The target was bacterial endonuclease V, with this sequence: MKPLHAWNVGLEEAIQIQEALKNQIILKKTFPKVRTVGGGDAAYSKDGKLLFAAIVVLSFPEMETLDTATADGKTFFPYIPGLLSFREGPILIEAFQRLRSKPDVMIYDGQGLAHPRRMGLASHMGLWLDLPSIGCAKTPLLDGSVSPGPSRGSFEWIRRKGRKVGSVLRTKENVKPLFISPGHRIDFLTSNQLILESCKGFRFPEPLRKAHQLAERIAQVSNPAHRAGL

The starting design was this 79-residue minibinder: NEKVIELLRKLIKAHFDGDKKKFLKAYKKLSKYAFENVGSENVVDDLIGFSETLESEKGPNVTKNDAEIFIKLMERRLQ

Structure prediction before any mutation:
């Protein structure tokens, strides 16, 4: 894997990197069939000094676990919205590299294109790994989103100055919607469809639910108070 | 722009004070002022994204140190 840039950079350089990379995003489907979907998430130690990344790979559409990988490390980048990939990207990449089998598409807890520089966590990870990716977030990063109708599958586009950047998607009837944006090598409608097909009765898609559960589990076992023990 | 930073500091203070009413008021003022007076869409979007993150309380919360770092970044970006 050929590195695109250094991760341990200052805040203004991080913004410059996002601006330089944004035009490399491909917003069309470059894969014929999805057999596996991955989910990536990170959790933090109680004091916030450690990160715990988890990647899960599930069969699609059955959502059965095929592989998992984890990594942990120190937090070295501040929590600045719009710069999340510089905080969580390195540890997610480390976890991803420990997989025995790579998924066809990754879903990340964060934004893809719906980002100040069109380079959210999912887009950045997709470029770095050269892998189709989707951002699936709990809240908007950009303003002006419109809530969709209550039925599962209802959605409204997120637009910035007329440019489509994502959607507000109702994944579960009468439950708070999710904010979906393509990351890399995928289009808007395919992103929505894969998210919906990855949901099994919950608001969040199974790859993200399982990645979150795994990351939280390893963060709890690794609690600094327990590790210091003596 | 000093006014943007003033509003951002009010937003951050309301957040850490747990005062949702003052937070929403500061957020509305910040958003309106930034949209009308800040020329960089990129900077406006970062200000909005930060505000949305504070409102959401997702994952580990933004710390006071993180918030101060963000203020300094915006000060440099607004010059």
């Amino acid at each position: 894997m050929k590195p695109l840039h250094a991760w341990n950079v200052g805040l203004e350089e991080a913004i410059q990197i996002q601006e330089a990379l944004k035009n490399q995003i491909i917003l069309k489907k470059t894969f014929p069939k999805v057999r596996t979907v991955g989910g990536g998430d990170a959790a933090y130690s109680k004091d916030g000094k450690l990160l715990f990344a988890a990647i899960v790979v599930l069969s699609f559409p059955e959502m059965e676990t095929l592989d998992t990988a984890t990594a942990d490390g120190k937090t070295f980048f501040p929590y600045i919205p719009g710069l999340l990939s510089f905080r969580e990207g390195p540890i997610l990449i480390e976890a991803f590299q420990r997989l025995r089998s790579k998924p066809d598409v990754m879903i990340y807890d964060g934004q893809g294109l719906a980002h100040p520089r069109r380079m959210g966590l999912a887009s950045h990870m997709g470029l770095w790994l050269d892998l189709p990716s989707i951002g699936c977030a709990k809240t908007p990063l950009l303003d002006g989103s419109v809530s969709p109708g209550p039925s599962r599958g209802s959605f409204e586009w997120i637009r910035r100055k007329g440019r489509k950047v994502g959607s507000v998607l109702r994944t579960k009837e009468n439950v708070k919607p999710l904010f979906i944006s393509p990351g890399h090598r995928i289009d808007f409608l395919t992103s929505n469809q894969l998210i919906l097909e990855s949901c099994k009765g919950f608001r969040f898609p199974e790859p993200l639910r399982k990645a979150h559960q795994l990351a939280e589990r390893i963060a709890q076992v690794s609690n600094p108070a327990h590790r210091a023990g003596l | 722009n000093e006014k943007v930073i003033e509003l951002l500091r009010k937003l951050i203070k309301a957040h850490f004070d747990g005062d949702k009413k003052k937070f929403l008021k500061a957020y509305k003022k910040l958003s309106k002022y930034a949209f009308e007076n800040v020329g960089s869409e990129n900077v406006v979007d970062d200000l909005i994204g930060f505000s949305e993150t504070l409102e959401s309380e997702k994952g580990p919360n933004v710390t006071k140190n993180d918030a101060e770092i963000f203020i300094k970044l915006m000060e440099r970006r607004l010059q």

All the structures and binding effects that follow were predicted by computation, and none was measured in a laboratory.

Once N61G/R76K was made in the binder, the predicted interaction with the target stayed about the same. Loop position 61 only grazed the target's Tyr79, before and after. On helix 4, Lys76 still lay against the target's Glu12 but lacked the arginine's salt bridge, suggesting that the bridge mattered little. The starting sequence remained the working design.

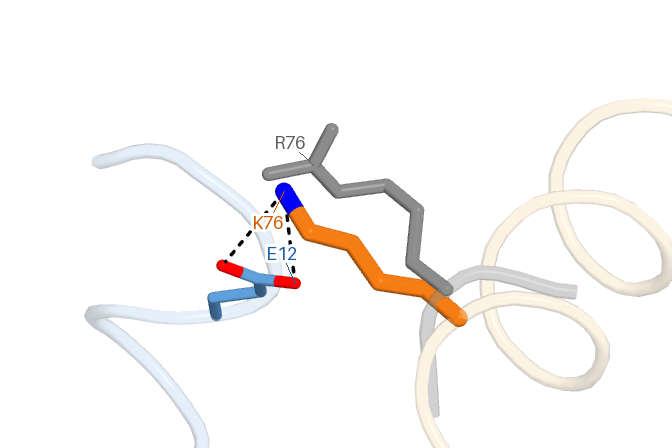
R76K beside the target's Glu12, with the old side chain in gray, the new one in orange and the target in blue. Throughout, dashed lines are the polar contacts of just the one model drawn; the discussion ignores those that don't recur across predictions.

Introduced into helix 3, E41W/D46E gave a predicted affinity that was severely compromised. The binder's Glu41 and Asp46 had formed salt bridges with the target's Lys161 and Arg117, respectively. Tryptophan removed a charge and glutamate lengthened a side chain, so either could have spoiled the pairing. The mutant could not be placed reliably on the target and was dropped.

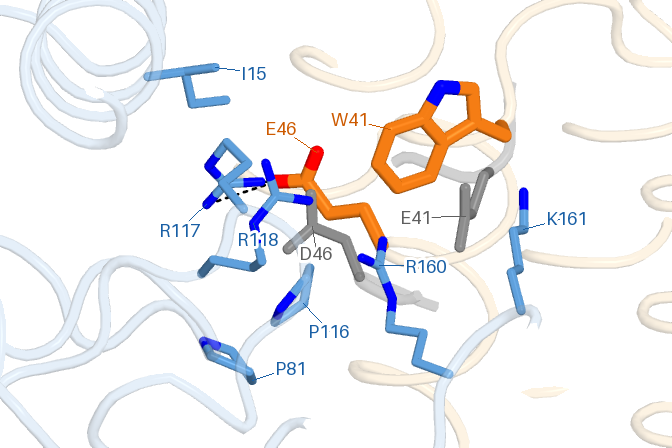
E41W/D46E, with target residues including Pro116, Arg117 and Lys161.

Per the model, E55Y probably enhanced recognition of the target. Glu55, on helix 3, had lacked a lasting partner, whereas the tyrosine rested on the target's Leu142, plausibly covering exposed hydrophobic surface. The binder's Tyr27 and Glu52 also settled against the target's Leu142 and Leu141, while its Asp45 traded a salt bridge to Arg160 for one to Lys161. This mutant became the working design.

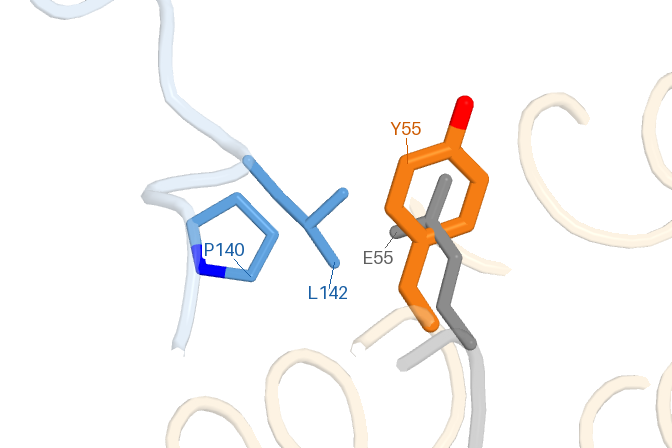
E55Y beside the target's Pro140 and Leu142.

In simulations of the complex, the G49Y mutant was predicted to bind more favorably than the working design. With no side chain, Gly49 on helix 3 had hardly reached the target's Pro81. The tyrosine fitted against Pro81, Gly82, Gln111, His115 and Pro116 of the target, apparently filling a vacant hollow lined partly with other rings. The swap was kept.

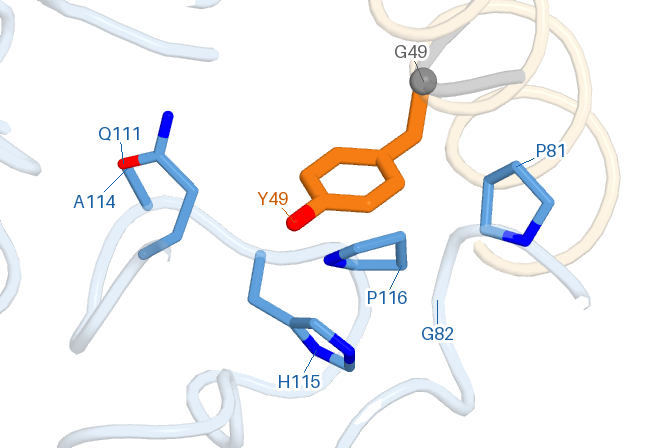
G49Y among the target's Pro81, Gly82, Gln111, Ala114, His115 and Pro116.

With S51A in place, the modelled interaction was essentially preserved. Serine and alanine at this helix 3 position both just brushed the target's Leu142, so the hydroxyl seemed to contribute little. The working design kept its serine.

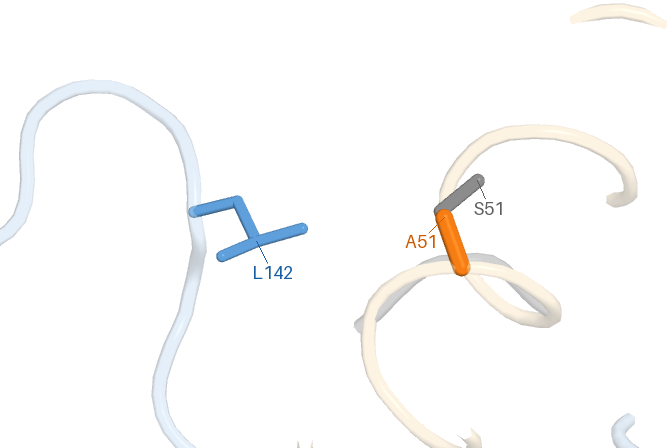
S51A near the target's Leu142.

Introduced together, T53Y/E57D improved the computed affinity. On helix 3, Thr53 had leaned on the target's Pro81; tyrosine kept that contact, reached Leu84, and both packed against and hydrogen-bonded to Tyr79. In the following loop, the shorter Asp57 paired with the target's Lys138, where Glu57 had paired with Lys176 and Arg203. The binder's Lys58 also gained a salt bridge to the target's Asp109, and its Asn61 a hydrogen bond to Tyr79. Either swap could have helped, and both were carried forward.

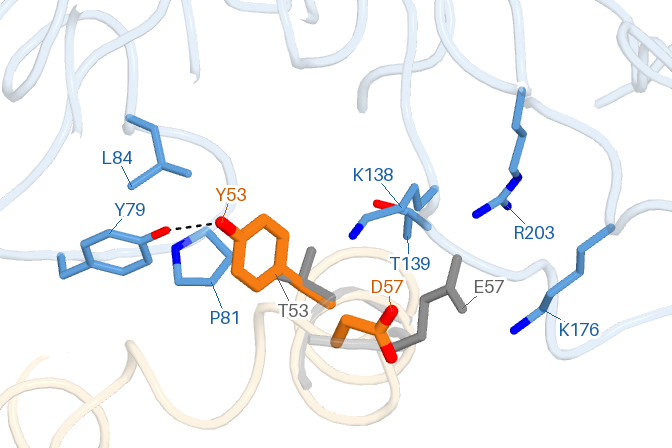
T53Y/E57D, with target residues including Tyr79, Pro81, Leu84 and Lys138.

According to the model, D66Y/L73K probably impaired recognition severely. On helix 4, Asp66 had hydrogen-bonded to the backbone of the target's Tyr79, and Leu73 had nestled against its Leu11, Glu12 and Ile15. A bulky ring at 66 or a charge on that largely greasy patch might have been responsible, but no dependable bound structure emerged. Neither swap was kept.

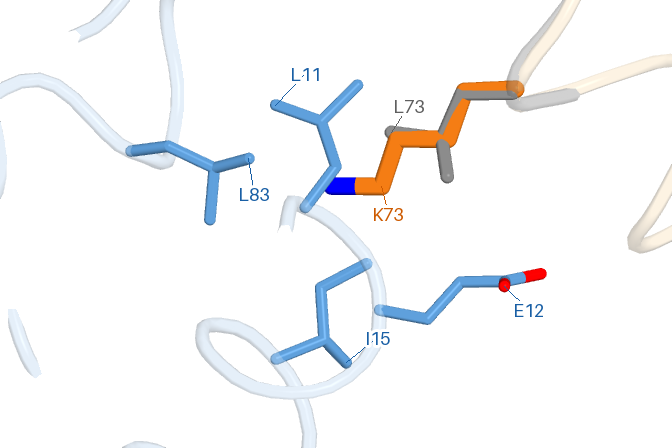
L73K laid onto the earlier design's pose, near the target's Leu11, Glu12, Ile15 and Leu83.

In simulations, the N61I/V62F mutant was predicted to bind less favorably than the working design. In this binder loop, Ile61 touched the target's Tyr44 and Tyr79 but could not supply asparagine's hydrogen bond, and Phe62 kept valine's contact with Pro81 while losing Tyr79. The binder's Tyr53 also came away from the target's Leu84. The greasier loop seemed to fit less well, and it was set aside.

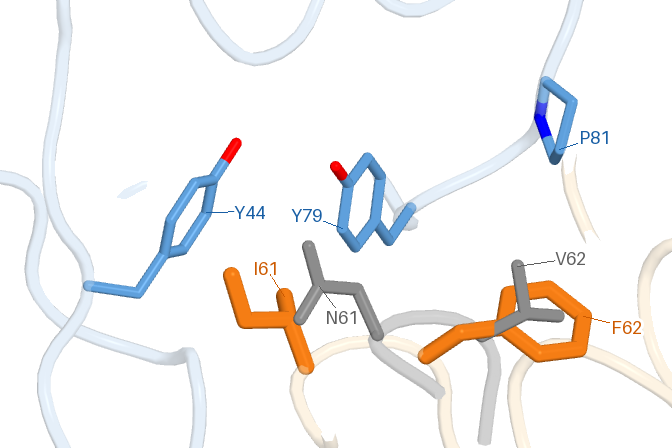
N61I/V62F beside the target's Tyr44, Tyr79 and Pro81.

Once Y53I was made, the predicted interaction was undermined. Isoleucine met the target's Pro81 and Thr139 but gave up Tyr79 and Leu84, and the binder's Lys58 salt bridge and Asn61 hydrogen bond went too. A short, branched side chain apparently could not span the surface that the ring had covered, so Tyr53 stayed.

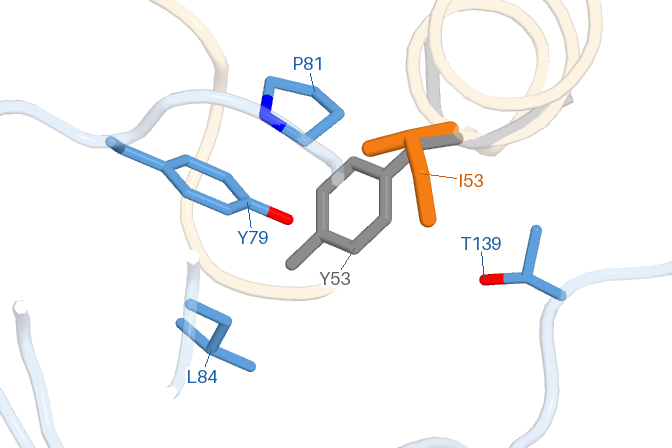
Y53I among the target's Tyr79, Pro81, Leu84 and Thr139.

Built into the binder, Y49R/R77K gave a far poorer predicted affinity. Arg49 hydrogen-bonded to the backbone of the target's Ala114, but lost Pro81, Gly82 and Gln111 and brought a positive charge near Arg160. On helix 4, Lys77 let go of the target's Ile15. The whole binder shifted, and its Asn42 lost hydrogen bonds to the target's Glu19 and Arg117. Lost packing and repulsion were plausible causes, though neither swap could be blamed alone. Both were discarded.

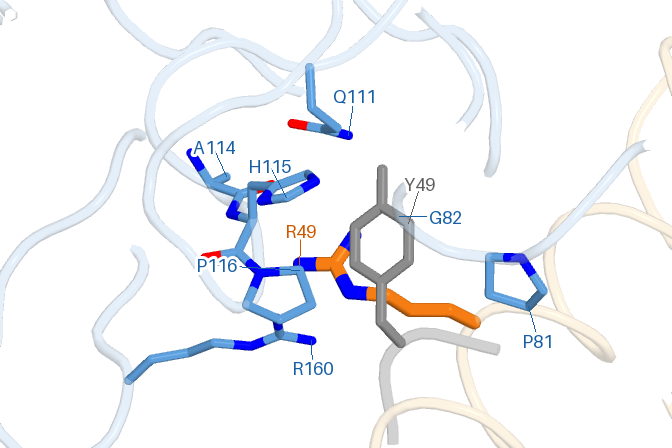
Y49R, with target residues including Pro81, Ala114, His115, Pro116 and Arg160.

Per the model, I48M probably left recognition intact. Ile48 on helix 3 had only skimmed the target's Asp143 and Arg160, and methionine found no stable partner, as might be expected at the rim of an interface. The working design was unchanged.

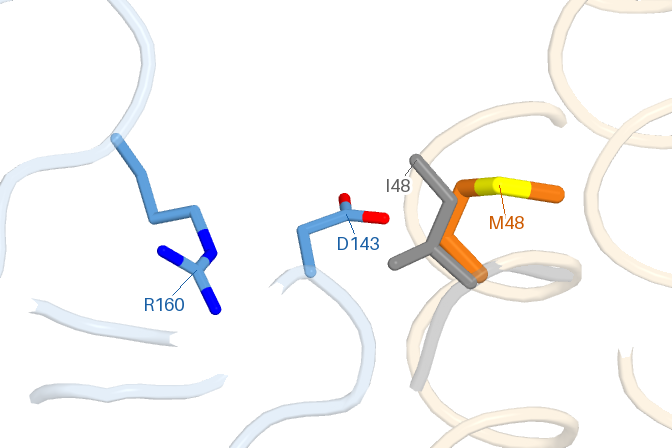
I48M near the target's Asp143 and Arg160.

In the simulated complex, the F23Q mutant was predicted to bind about as favorably as the working design. Phe23 on helix 2 had made only glancing contact with the target's Leu142, so there was presumably little for glutamine to lose. The swap was not adopted.

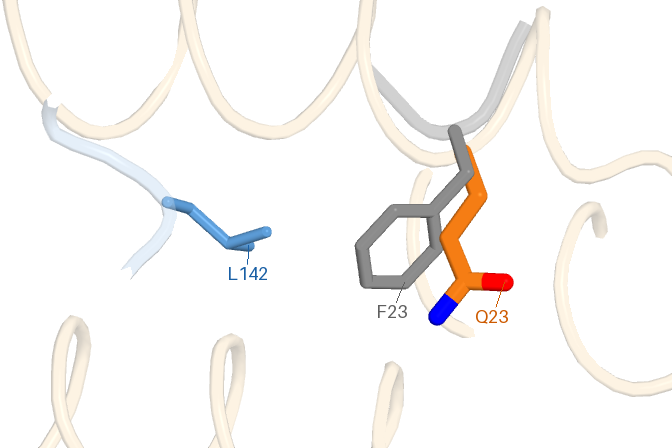
F23Q near the target's Leu142.

After D66E was made, the computed interaction held roughly steady. The longer acid kept the hydrogen bond to the backbone of the target's Tyr79 and reached Pro78 and Ile80. However, the binder's Ile69 lost Pro78 and its Phe70 lost Ile80, so gains and losses may have cancelled. Asp66 was retained.

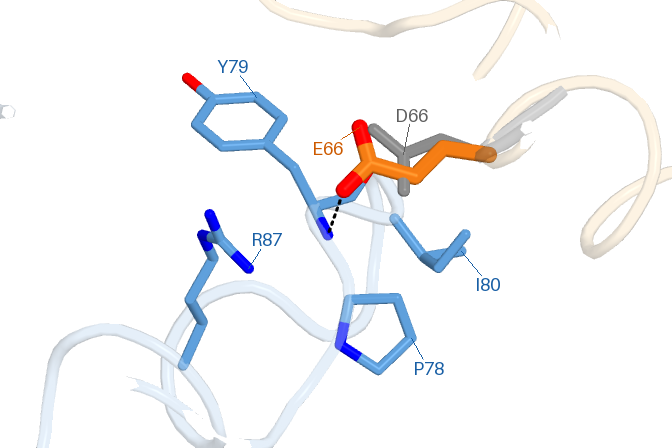
D66E beside the target's Pro78, Tyr79, Ile80 and Arg87.

Placed in the binder's loop, V62W compromised the predicted affinity. Valine had sat against the target's Tyr79 and Pro81; tryptophan gained a hydrogen bond to the Tyr79 backbone but left Pro81. Meanwhile, the binder's Asn61 and Asp66 lost their own hydrogen bonds to Tyr79, and its Tyr53 slipped off Leu84. A large ring here seemed to disturb its neighbors, so Val62 stayed.

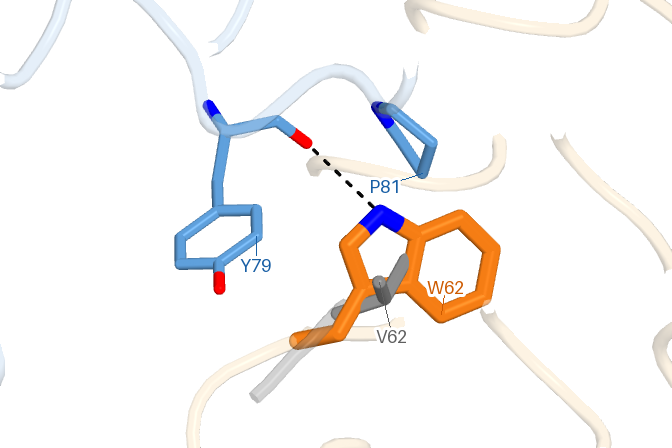
V62W beside the target's Tyr79 and Pro81.

By the model's account, Y53F probably preserved recognition of the target. Phenylalanine lost the hydrogen bond to the target's Tyr79 but still covered Tyr79, Pro81 and Leu84. Set beside the isoleucine result, this suggested that the ring mattered more than the hydroxyl. The working design kept tyrosine.

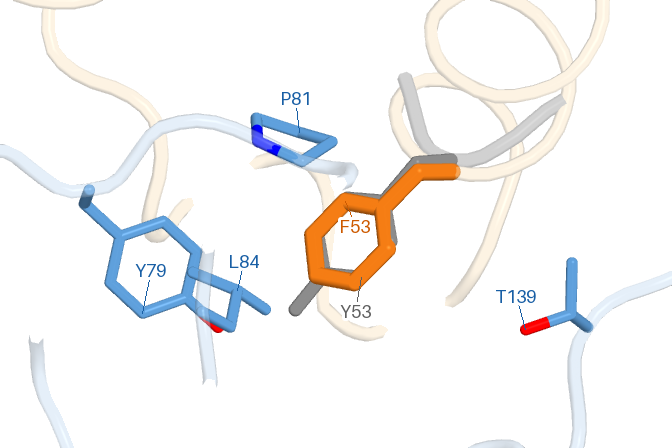
Y53F among the target's Tyr79, Pro81, Leu84 and Thr139.

In simulations, the N61L/L73P mutant was predicted to bind far less favorably than the working design. Leu61 lost the hydrogen bond to the target's Tyr79, and binder positions 73 and 77 both lost touch with Ile15. Proline lacks a backbone amide hydrogen and may have distorted helix 4, although its effect was not isolated. The mutant was dropped.

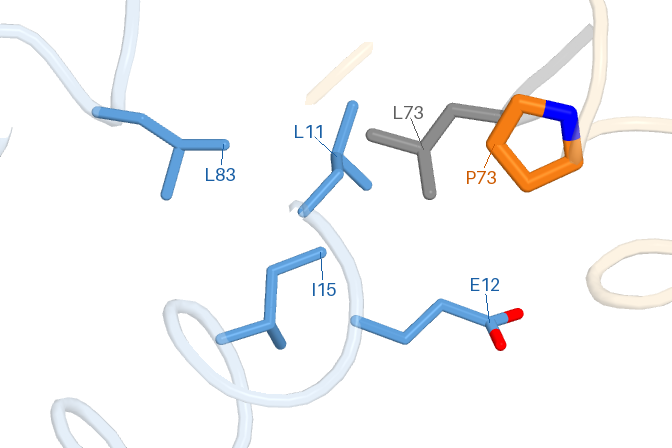
L73P near the target's Leu11, Glu12, Ile15 and Leu83.

Once R76H was made, the predicted interaction was much as before. Histidine replaced the salt bridge to the target's Glu12 with a hydrogen bond and packing. As with lysine earlier, the bridge appeared dispensable, and the swap was not taken up.

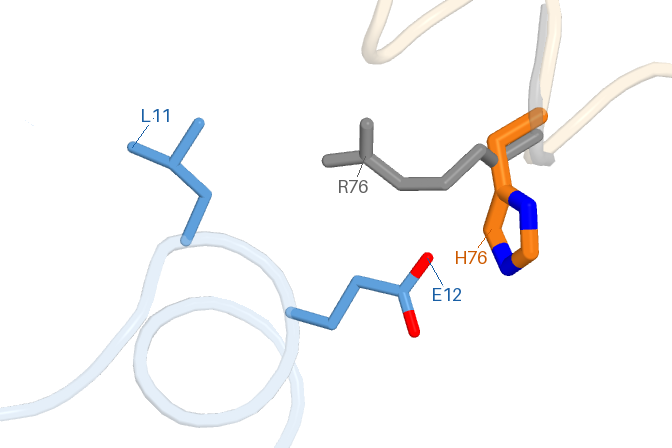
R76H beside the target's Leu11 and Glu12.

The best design overall carried G49Y/T53Y/E55Y/E57D and was predicted to bind far better than the start, in a confidently modelled complex. Its sequence was: NEKVIELLRKLIKAHFDGDKKKFLKAYKKLSKYAFENVGSENVVDDLIYFSEYLYSDKGPNVTKNDAEIFIKLMERRLQ

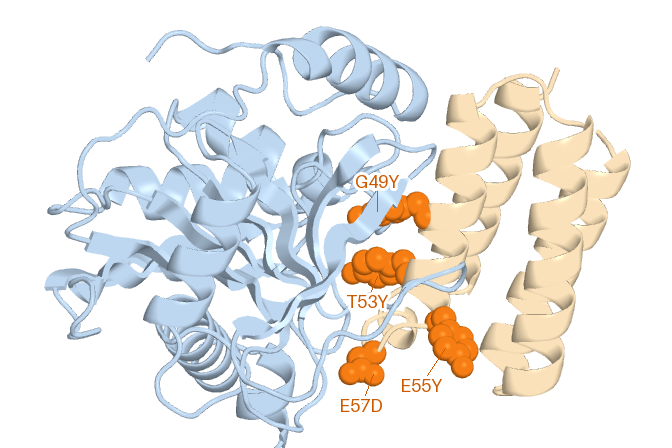
The whole final complex, with the target in pale blue, the binder in pale orange and side chains that differ from the start as orange spheres.

So what did this target want from a binder? The predictions favored aromatic side chains along helix 3: tyrosine at 49 between the target's Pro81 and Pro116, tyrosine or phenylalanine at 53 across Tyr79, Pro81 and Leu84, and tyrosine at 55 on Pro140 and Leu142. Around those rings, the favored design set acids at 41 and 45 against the target's Lys161, at 46 against Arg117 and at 57 against Lys138, though none of these was tested alone. It held the target's Tyr79 with Asn61, a compact Val62 and either acid at 66, and laid Leu73 against the target's Leu11 and Ile15.

Binder positions 23, 48, 51 and 76 tolerated the swaps tried, as did 61 with glycine before its hydrogen bond had formed. The predictions argued against isoleucine at 53 and a large ring at 62. With less certainty, because the swaps came in pairs, they also disfavored disturbing the acids at 41 and 46, and placing arginine at 49, a greasy side chain at 61, tyrosine at 66, or lysine or proline at 73.